# Shaping a minibinder against a Lachnospiraceae DUF551 protein

The target, a DUF551 domain-containing protein from Lachnospiraceae: MNILEKILEEIEERKKAYHMYSKEVDMIAMLDIRQRMRELNCVEKIIRSHMDEVKNDDWIPVEERLPEEDERYKGRKVIDVLVTTAKGKATKVQRQSHNGYWWWGRIYGEPTAWQPLPEPYIKNPK

The starting binder, 90 residues long: GPIVTVDEDDFTLEILARGRNVFLVRFRDKATGEITEVEVDASAEPSDGAKAFHVLQLASKLMIKNDAPTLTGEEFIAAHDALSAELRRQ

A model of the two together, with the target as the first chain:
């Protein structure tokens, strides 16, 4: 279960609690609970609108843009990225250059898409 | 002789001159003895560096087609330099 799914579960639990509480309170408190539930529904919609983006939004097809064409790597001569191939495996590969020519370092299969490397794990974040 | 030779346990890749701006890329599978060859005419490319690069792109595609790993960065640079020098000689 990813982090967005965990957040949605917590929102749903809170909505359930509000629903049960709404059956036990006066009209003023009930109206306040309705407004709180309306806000939770809005947040839930926002979260759901981004969930489909997470799966494939990070992959860039090689036909769309190569790593050296991406602004984040401006000035680099060697770029470490994740690559998928036609064989369906994701692996780290270097995008390398020499005399203005760019190529994929050693690779097993035809590259189809790439994405930036994730940030390294930080054992004790500040 | 070959301008470029990559000799691995499972295969050999060679690139030979066949004429002005024309190269033969040869892949030999050591397990089966099978040879796959592609003749590359680089005449349309604008410079010696671009011609060498085009030949190596096709060599890489041939290696992928034969389920072999492509060149390392060091091998690629050495091959590009060797092909460029051959093109200057022509």
């Amino acid at each position: 279960m990813n982090i967005l799914e965990k957040i949605l579960e917590e929102i749903e639990e809170r909505k359930k609690a509000y629903h049960m509480y709404s059956k036990e309170v006066d009209m003023i408190a009930m109206l306040d609970i309705r407004q709180r539930m309306r806000e939770l529904n809005c947040v839930e919609k926002i979260i759901r609108s981004h969930m489909d983006e997470v799966k494939n939004d990070d992959w860039i097809p090689v036909e769309e843009r190569l790593p050296e064409e991406d602004e984040r790597y401006k000035g680099r001569k060697v770029i470490d990225v994740l690559v998928t191939t036609a064989k369906g495996k994701a692996t780290k590969v270097q995008r390398q250059s020499h005399n203005g020519y760019w190529w994929w370092g050693r690779i097993y299969g035809e590259p189809t898409a790439w994405q930036p490397l994730p940030e390294p794990y930080i054992k004790n974040p500040k | 002789g070959p301008i470029v030779t990559v000799d691995e346990d499972d295969f050999t890749l060679e690139i030979l001159a066949r004429g002005r701006n024309v190269f033969l890329v040869r892949f030999r599978d050591k397990a089966t003895g099978e040879i796959t060859e592609v003749e590359v005419d680089a005449s349309a490319e604008p410079s010696d560096g671009a011609k060498a690069f085009h030949v190596l792109q096709l060599a890489s595609k041939l290696m992928i087609k034969n389920d072999a790993p492509t060149l390392t960065g060091e091998e690629f640079i050495a091959a590009h330099d060797a092909l460029s020098a051959e093109l200057r000689r022509q």

The target site combines strands bearing H98, Y101, W102 and W103 with a loop running from G105 to P111 and a further loop residue, K87. The binder's two helices meet the aromatic residues, while the loop between them follows the target's loop.

All structures and outcomes here are computed, with each change's effect inferred from a predicted interface rather than measured. Each mutant is built on and compared with the running best, initially the starting binder.

## 1. I64K+Q90R

I64K+Q90R is predicted to weaken binding greatly. Binder I64, in the first helix, rests against target G109 and E110, while the binder's terminal Q90 has no stable partner. Lysine could in principle pair with E110, but the mutant cannot be placed reliably, so its contacts are unknown.

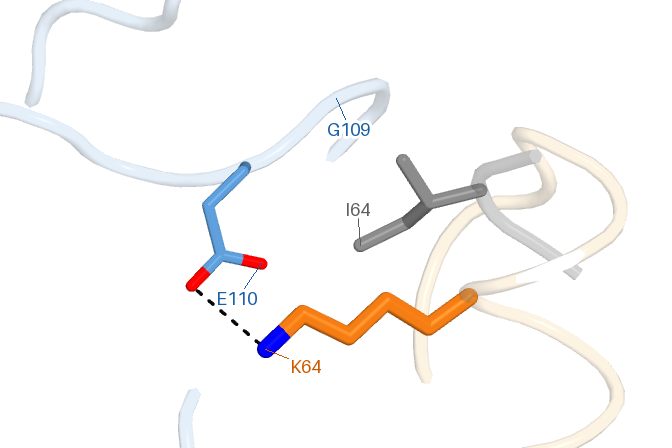
I64K near target G109 and E110, with the old side chain gray, the new one orange and target residues blue. Only one of the repeated predictions is pictured each time, with dashes for its possible hydrogen bonds; the text goes by what most predictions agree on, which may be fewer bonds.

## 2. S47Y+I77V

With S47Y+I77V, predicted binding weakens sharply. Binder S47, in a loop, only grazes target Y101, whereas I77 in the second helix lies against target H98 and W103. Valine may cover those rings less well, or tyrosine may crowd the site, but the pose is too uncertain to tell.

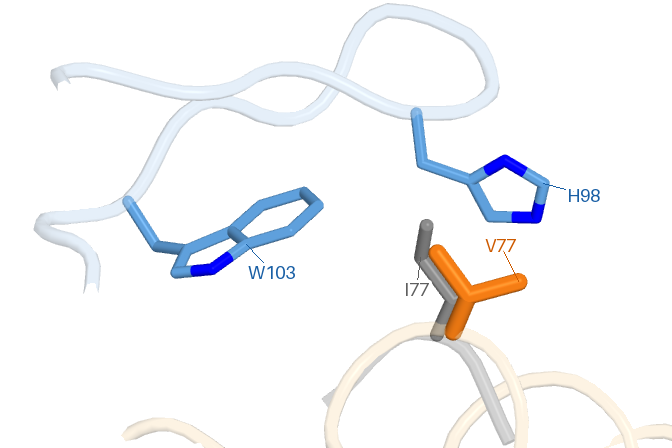
I77V beside target H98 and W103.

## 3. I64N+T72W

I64N+T72W is predicted to weaken binding. A polar amide replaces the hydrocarbon facing target G109 and E110, and a bulky ring replaces the loop threonine touching target R106. No dependable pose emerges to separate their effects.

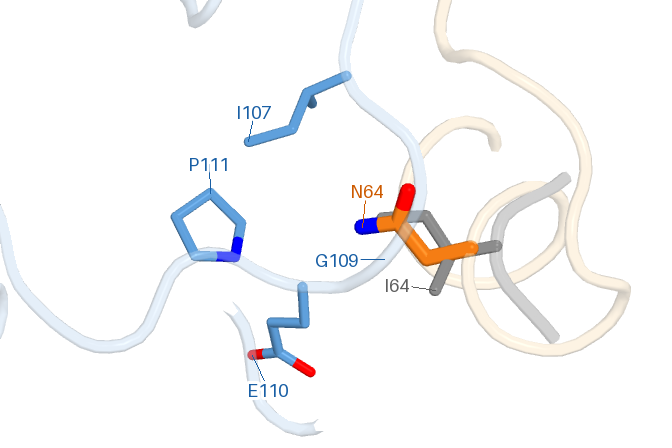
I64N with target I107, G109, E110 and P111.

## 4. T72V+F76I

For T72V+F76I, the prediction is weaker binding. Binder V72 still touches target R106, and I76, in the second helix, still meets target W103. However, R106 loses its salt bridge to binder E8 and its backbone hydrogen bond to binder L71, while binder F53 shifts from target W102 to W103. Modest changes can keep their own contacts yet disturb others.

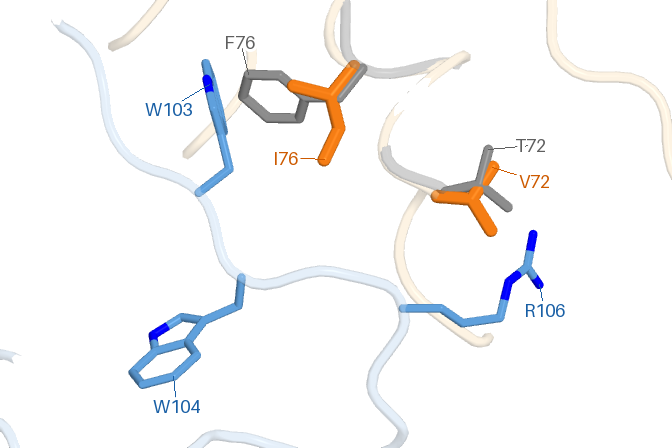
F76I and T72V with target W103, W104 and R106.

## 5. P69I+D81E

P69I+D81E is predicted to strengthen binding and becomes the running best. In the binder's loop, I69 keeps proline's contacts with target R106 and Y108 and adds I107, against which binder T70 no longer nestles. In the second helix, E81 gives up aspartate's hydrogen bond to target H98. Binder F53 also gains target W103. Isoleucine's wider hydrophobic reach is a plausible cause, though the changes arrive together.

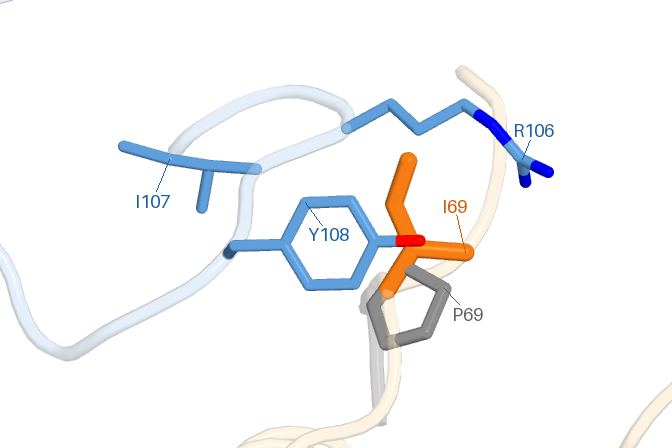
P69I against target R106, I107 and Y108.

## 6. I69Q+G73H

I69Q+G73H weakens predicted binding markedly. Binder Q69 hydrogen-bonds to target R106 but loses I107. In the second helix, H73 settles against target Q96 and W103, which glycine hardly reaches. The added contacts may fail to repay the loss of a hydrophobic partner for I107.

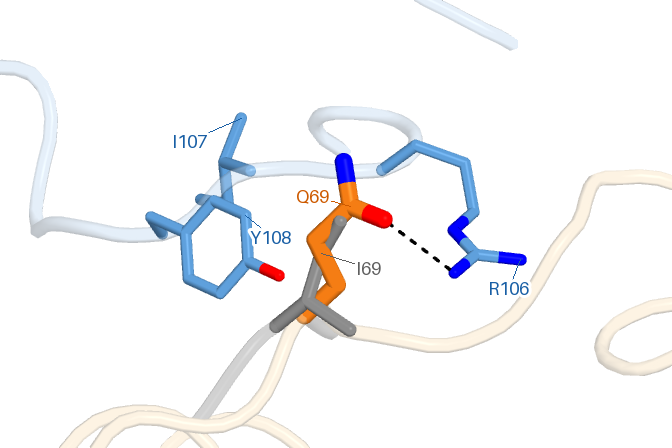
I69Q beside target R106, I107 and Y108.

## 7. T72D+F76L

T72D+F76L is expected to weaken binding. Both positions keep their target partners, R106 and W103 respectively, but aspartate forms no salt bridge with the arginine. Elsewhere, binder I69 loses target I107, binder I77 loses W103, and binder T70 loses its backbone hydrogen bond to R106. As in mutant 4, the cost seems to fall on neighbours.

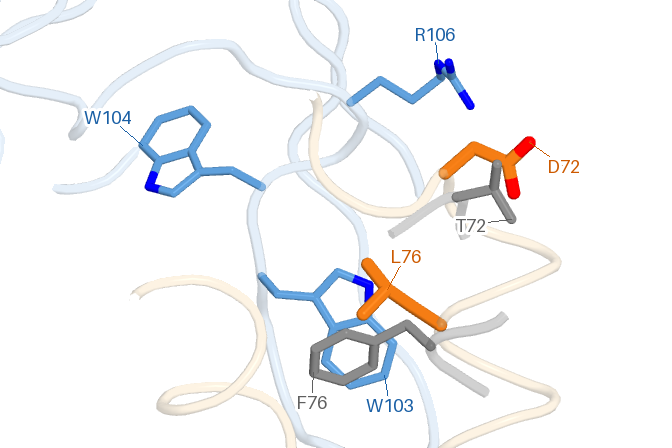
F76L and T72D with target W103, W104 and R106.

## 8. I69P+A78R

With I69P+A78R, binding is predicted to weaken. Restoring proline removes this position's contact with target I107, and binder T72 parts from target R106. Binder position 78, in the second helix, has no lasting target contact before or after. This points to I69 as the useful change in mutant 5, although an indirect effect of R78 remains possible.

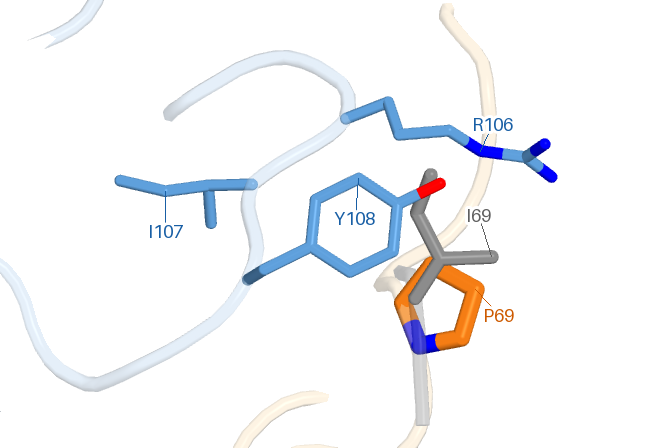
I69P with target R106, I107 and Y108.

## 9. G73R+F76R

G73R+F76R is predicted to strengthen binding, and both changes are carried forward. Binder R73 lies along target Q96 and hydrogen-bonds to the backbone of target S97, while binder R76 keeps the contact with target W103. Arginine, like phenylalanine, ends in a flat group that can lie against tryptophan. That may be what isoleucine and leucine lack here, though none is tested alone.

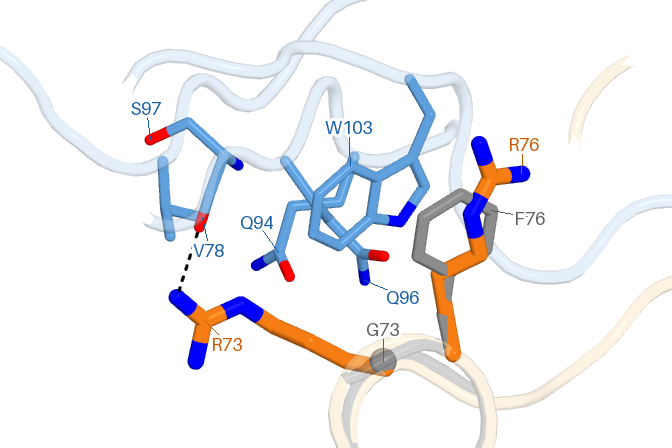
G73R and F76R among target V78, Q94, Q96, S97 and W103.

## 10. I69P+R73S

I69P+R73S brings a large predicted weakening of binding. Proline again misses target I107. Serine hydrogen-bonds to target Q96 but loses the bond to target S97, probably because it is too short. Binder F53 and I77 also lose target W102 and W103, respectively.

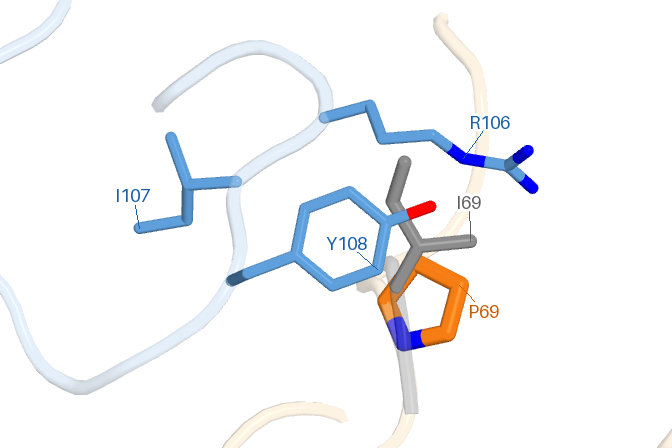
I69P next to target R106, I107 and Y108.

## 11. E8Q+I64Y

E8Q+I64Y strengthens predicted binding, giving a new running best. Binder Y64 spans target G109 and E110 and now reaches P111, while binder K61 gains a salt bridge to E110. In the binder's first strand, Q8 gives up glutamate's salt bridge to target R106, so that pairing appears dispensable here. Aromatic rings often sit well against proline, making tyrosine the likelier contributor.

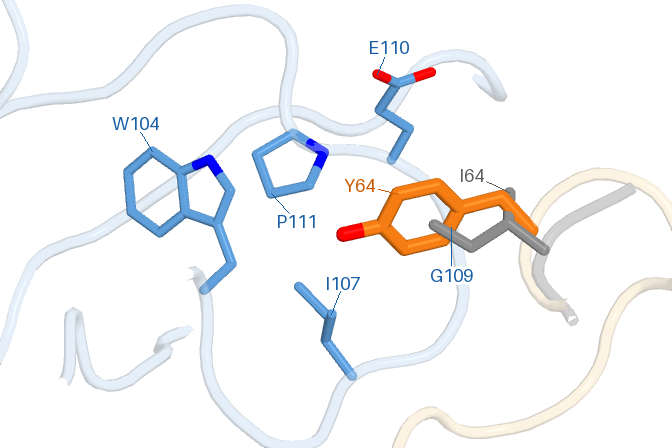
I64Y with target W104, I107, G109, E110 and P111.

## 12. Y64K+D67G

Y64K+D67G is predicted to weaken binding severely. Binder K64 forms a salt bridge with target E110, but binder K61 loses its own, and tyrosine's broad contact disappears. Glycine removes the binder loop's salt bridge to target K87. It may also loosen that loop, since binder I69 and T70 both lose interactions with target I107.

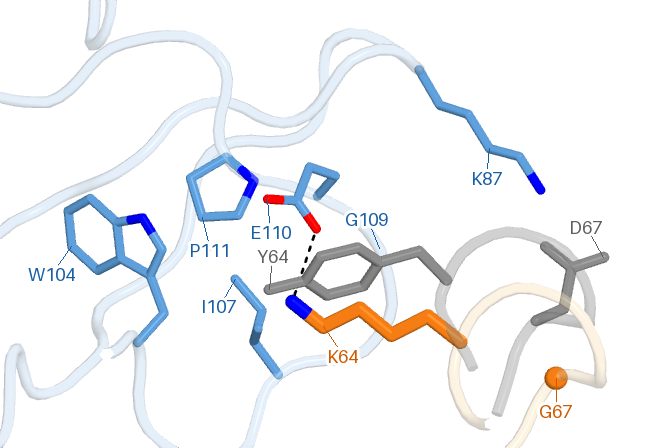
Y64K and D67G with target K87, W104, I107, G109, E110 and P111.

## 13. D67T+T70V

For D67T+T70V, much weaker binding is predicted. The salt bridge to target K87 goes again. Binder T70 hydrogen-bonds through its hydroxyl to the backbone of target G105 and I107, and through its own backbone to target R106 and I107. Valine, similar in shape but lacking the hydroxyl, keeps none of these bonds and simply leans on R106. Either loss could be costly.

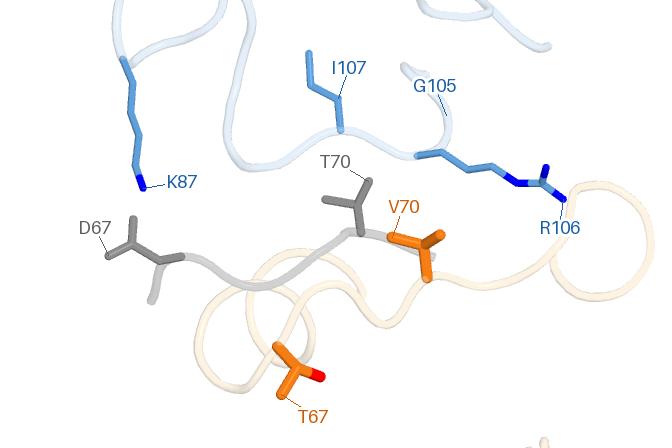
T70V and D67T with target K87, G105, R106 and I107.

## 14. Q8D+T70Y

Q8D+T70Y is expected to weaken binding greatly. Binder position 8 only brushes target R106 either way, while Y70 retains just the backbone-to-backbone bond with target I107. Because binder D67 is intact, this more directly suggests that threonine's small, hydroxyl-bearing side chain matters.

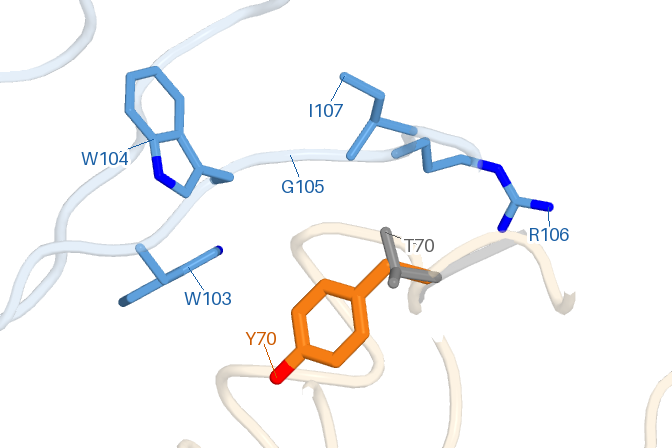
T70Y beside target W103, W104, G105, R106 and I107.

## 15. T70E+H80Y

With T70E+H80Y, predicted binding weakens steeply. Binder E70 keeps its backbone hydrogen bonds but loses those made by threonine's hydroxyl. In the second helix, Y80 keeps histidine's contact with target Y101, adds target H98 and hydrogen-bonds to target N99. The missing hydroxyl fits every mutant at position 70, though tyrosine could carry its own cost.

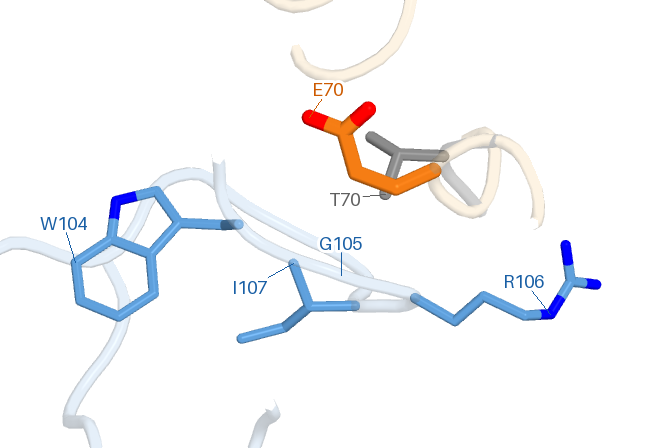
T70E with target W104, G105, R106 and I107.

## 16. D67L+E81V

D67L+E81V is predicted to weaken binding drastically. Leucine cannot form aspartate's salt bridge to target K87, while valine replaces a glutamate that scarcely reaches target H98. The mutant has no trustworthy pose, so blaming the lost charge pair remains an inference.

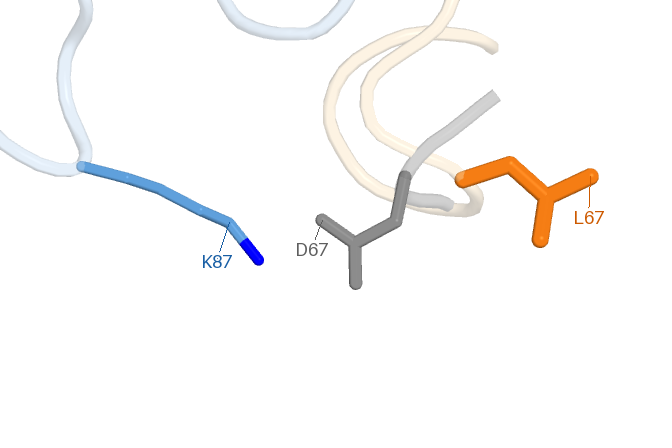
D67L, laid onto the earlier design's pose, beside target K87.

## The resulting design

The overall best is mutant 11, which carries E8Q+I64Y+P69I+G73R+F76R+D81E and is predicted to bind far more strongly than the starting binder.

Its sequence: GPIVTVDQDDFTLEILARGRNVFLVRFRDKATGEITEVEVDASAEPSDGAKAFHVLQLASKLMYKNDAITLTREERIAAHEALSAELRRQ

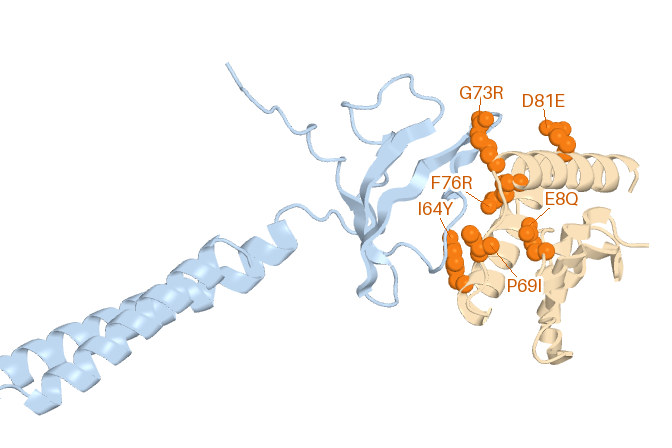
The final complex, with the target pale blue, the binder pale orange and side chains that differ from the start as orange spheres.

## What this target wants

Along the target's loops, the predictions favor a binder with threonine at 70 to bond with the backbone of G105 and I107, a branched hydrophobic residue at 69 to reach I107, and aspartate at 67 to pair with target K87. They also favor an aromatic ring at 64 across target G109 to P111, with binder K61 pairing with E110.

On the target's strands, they favor long side chains at binder 73 and 76: arginine reaching target V78, Q96 and S97, and arginine against target W103. Binder F53, I77 and H80 cover the aromatic patch, and the backbone of binder A50 bonds to target Y101.

The predictions disfavor replacing binder T70, removing the charge at 67, lysine or asparagine at 64, proline or glutamine at 69, and isoleucine or leucine at 76 alongside a change to T72. Since every mutant pairs two changes, each single-position preference is an inference.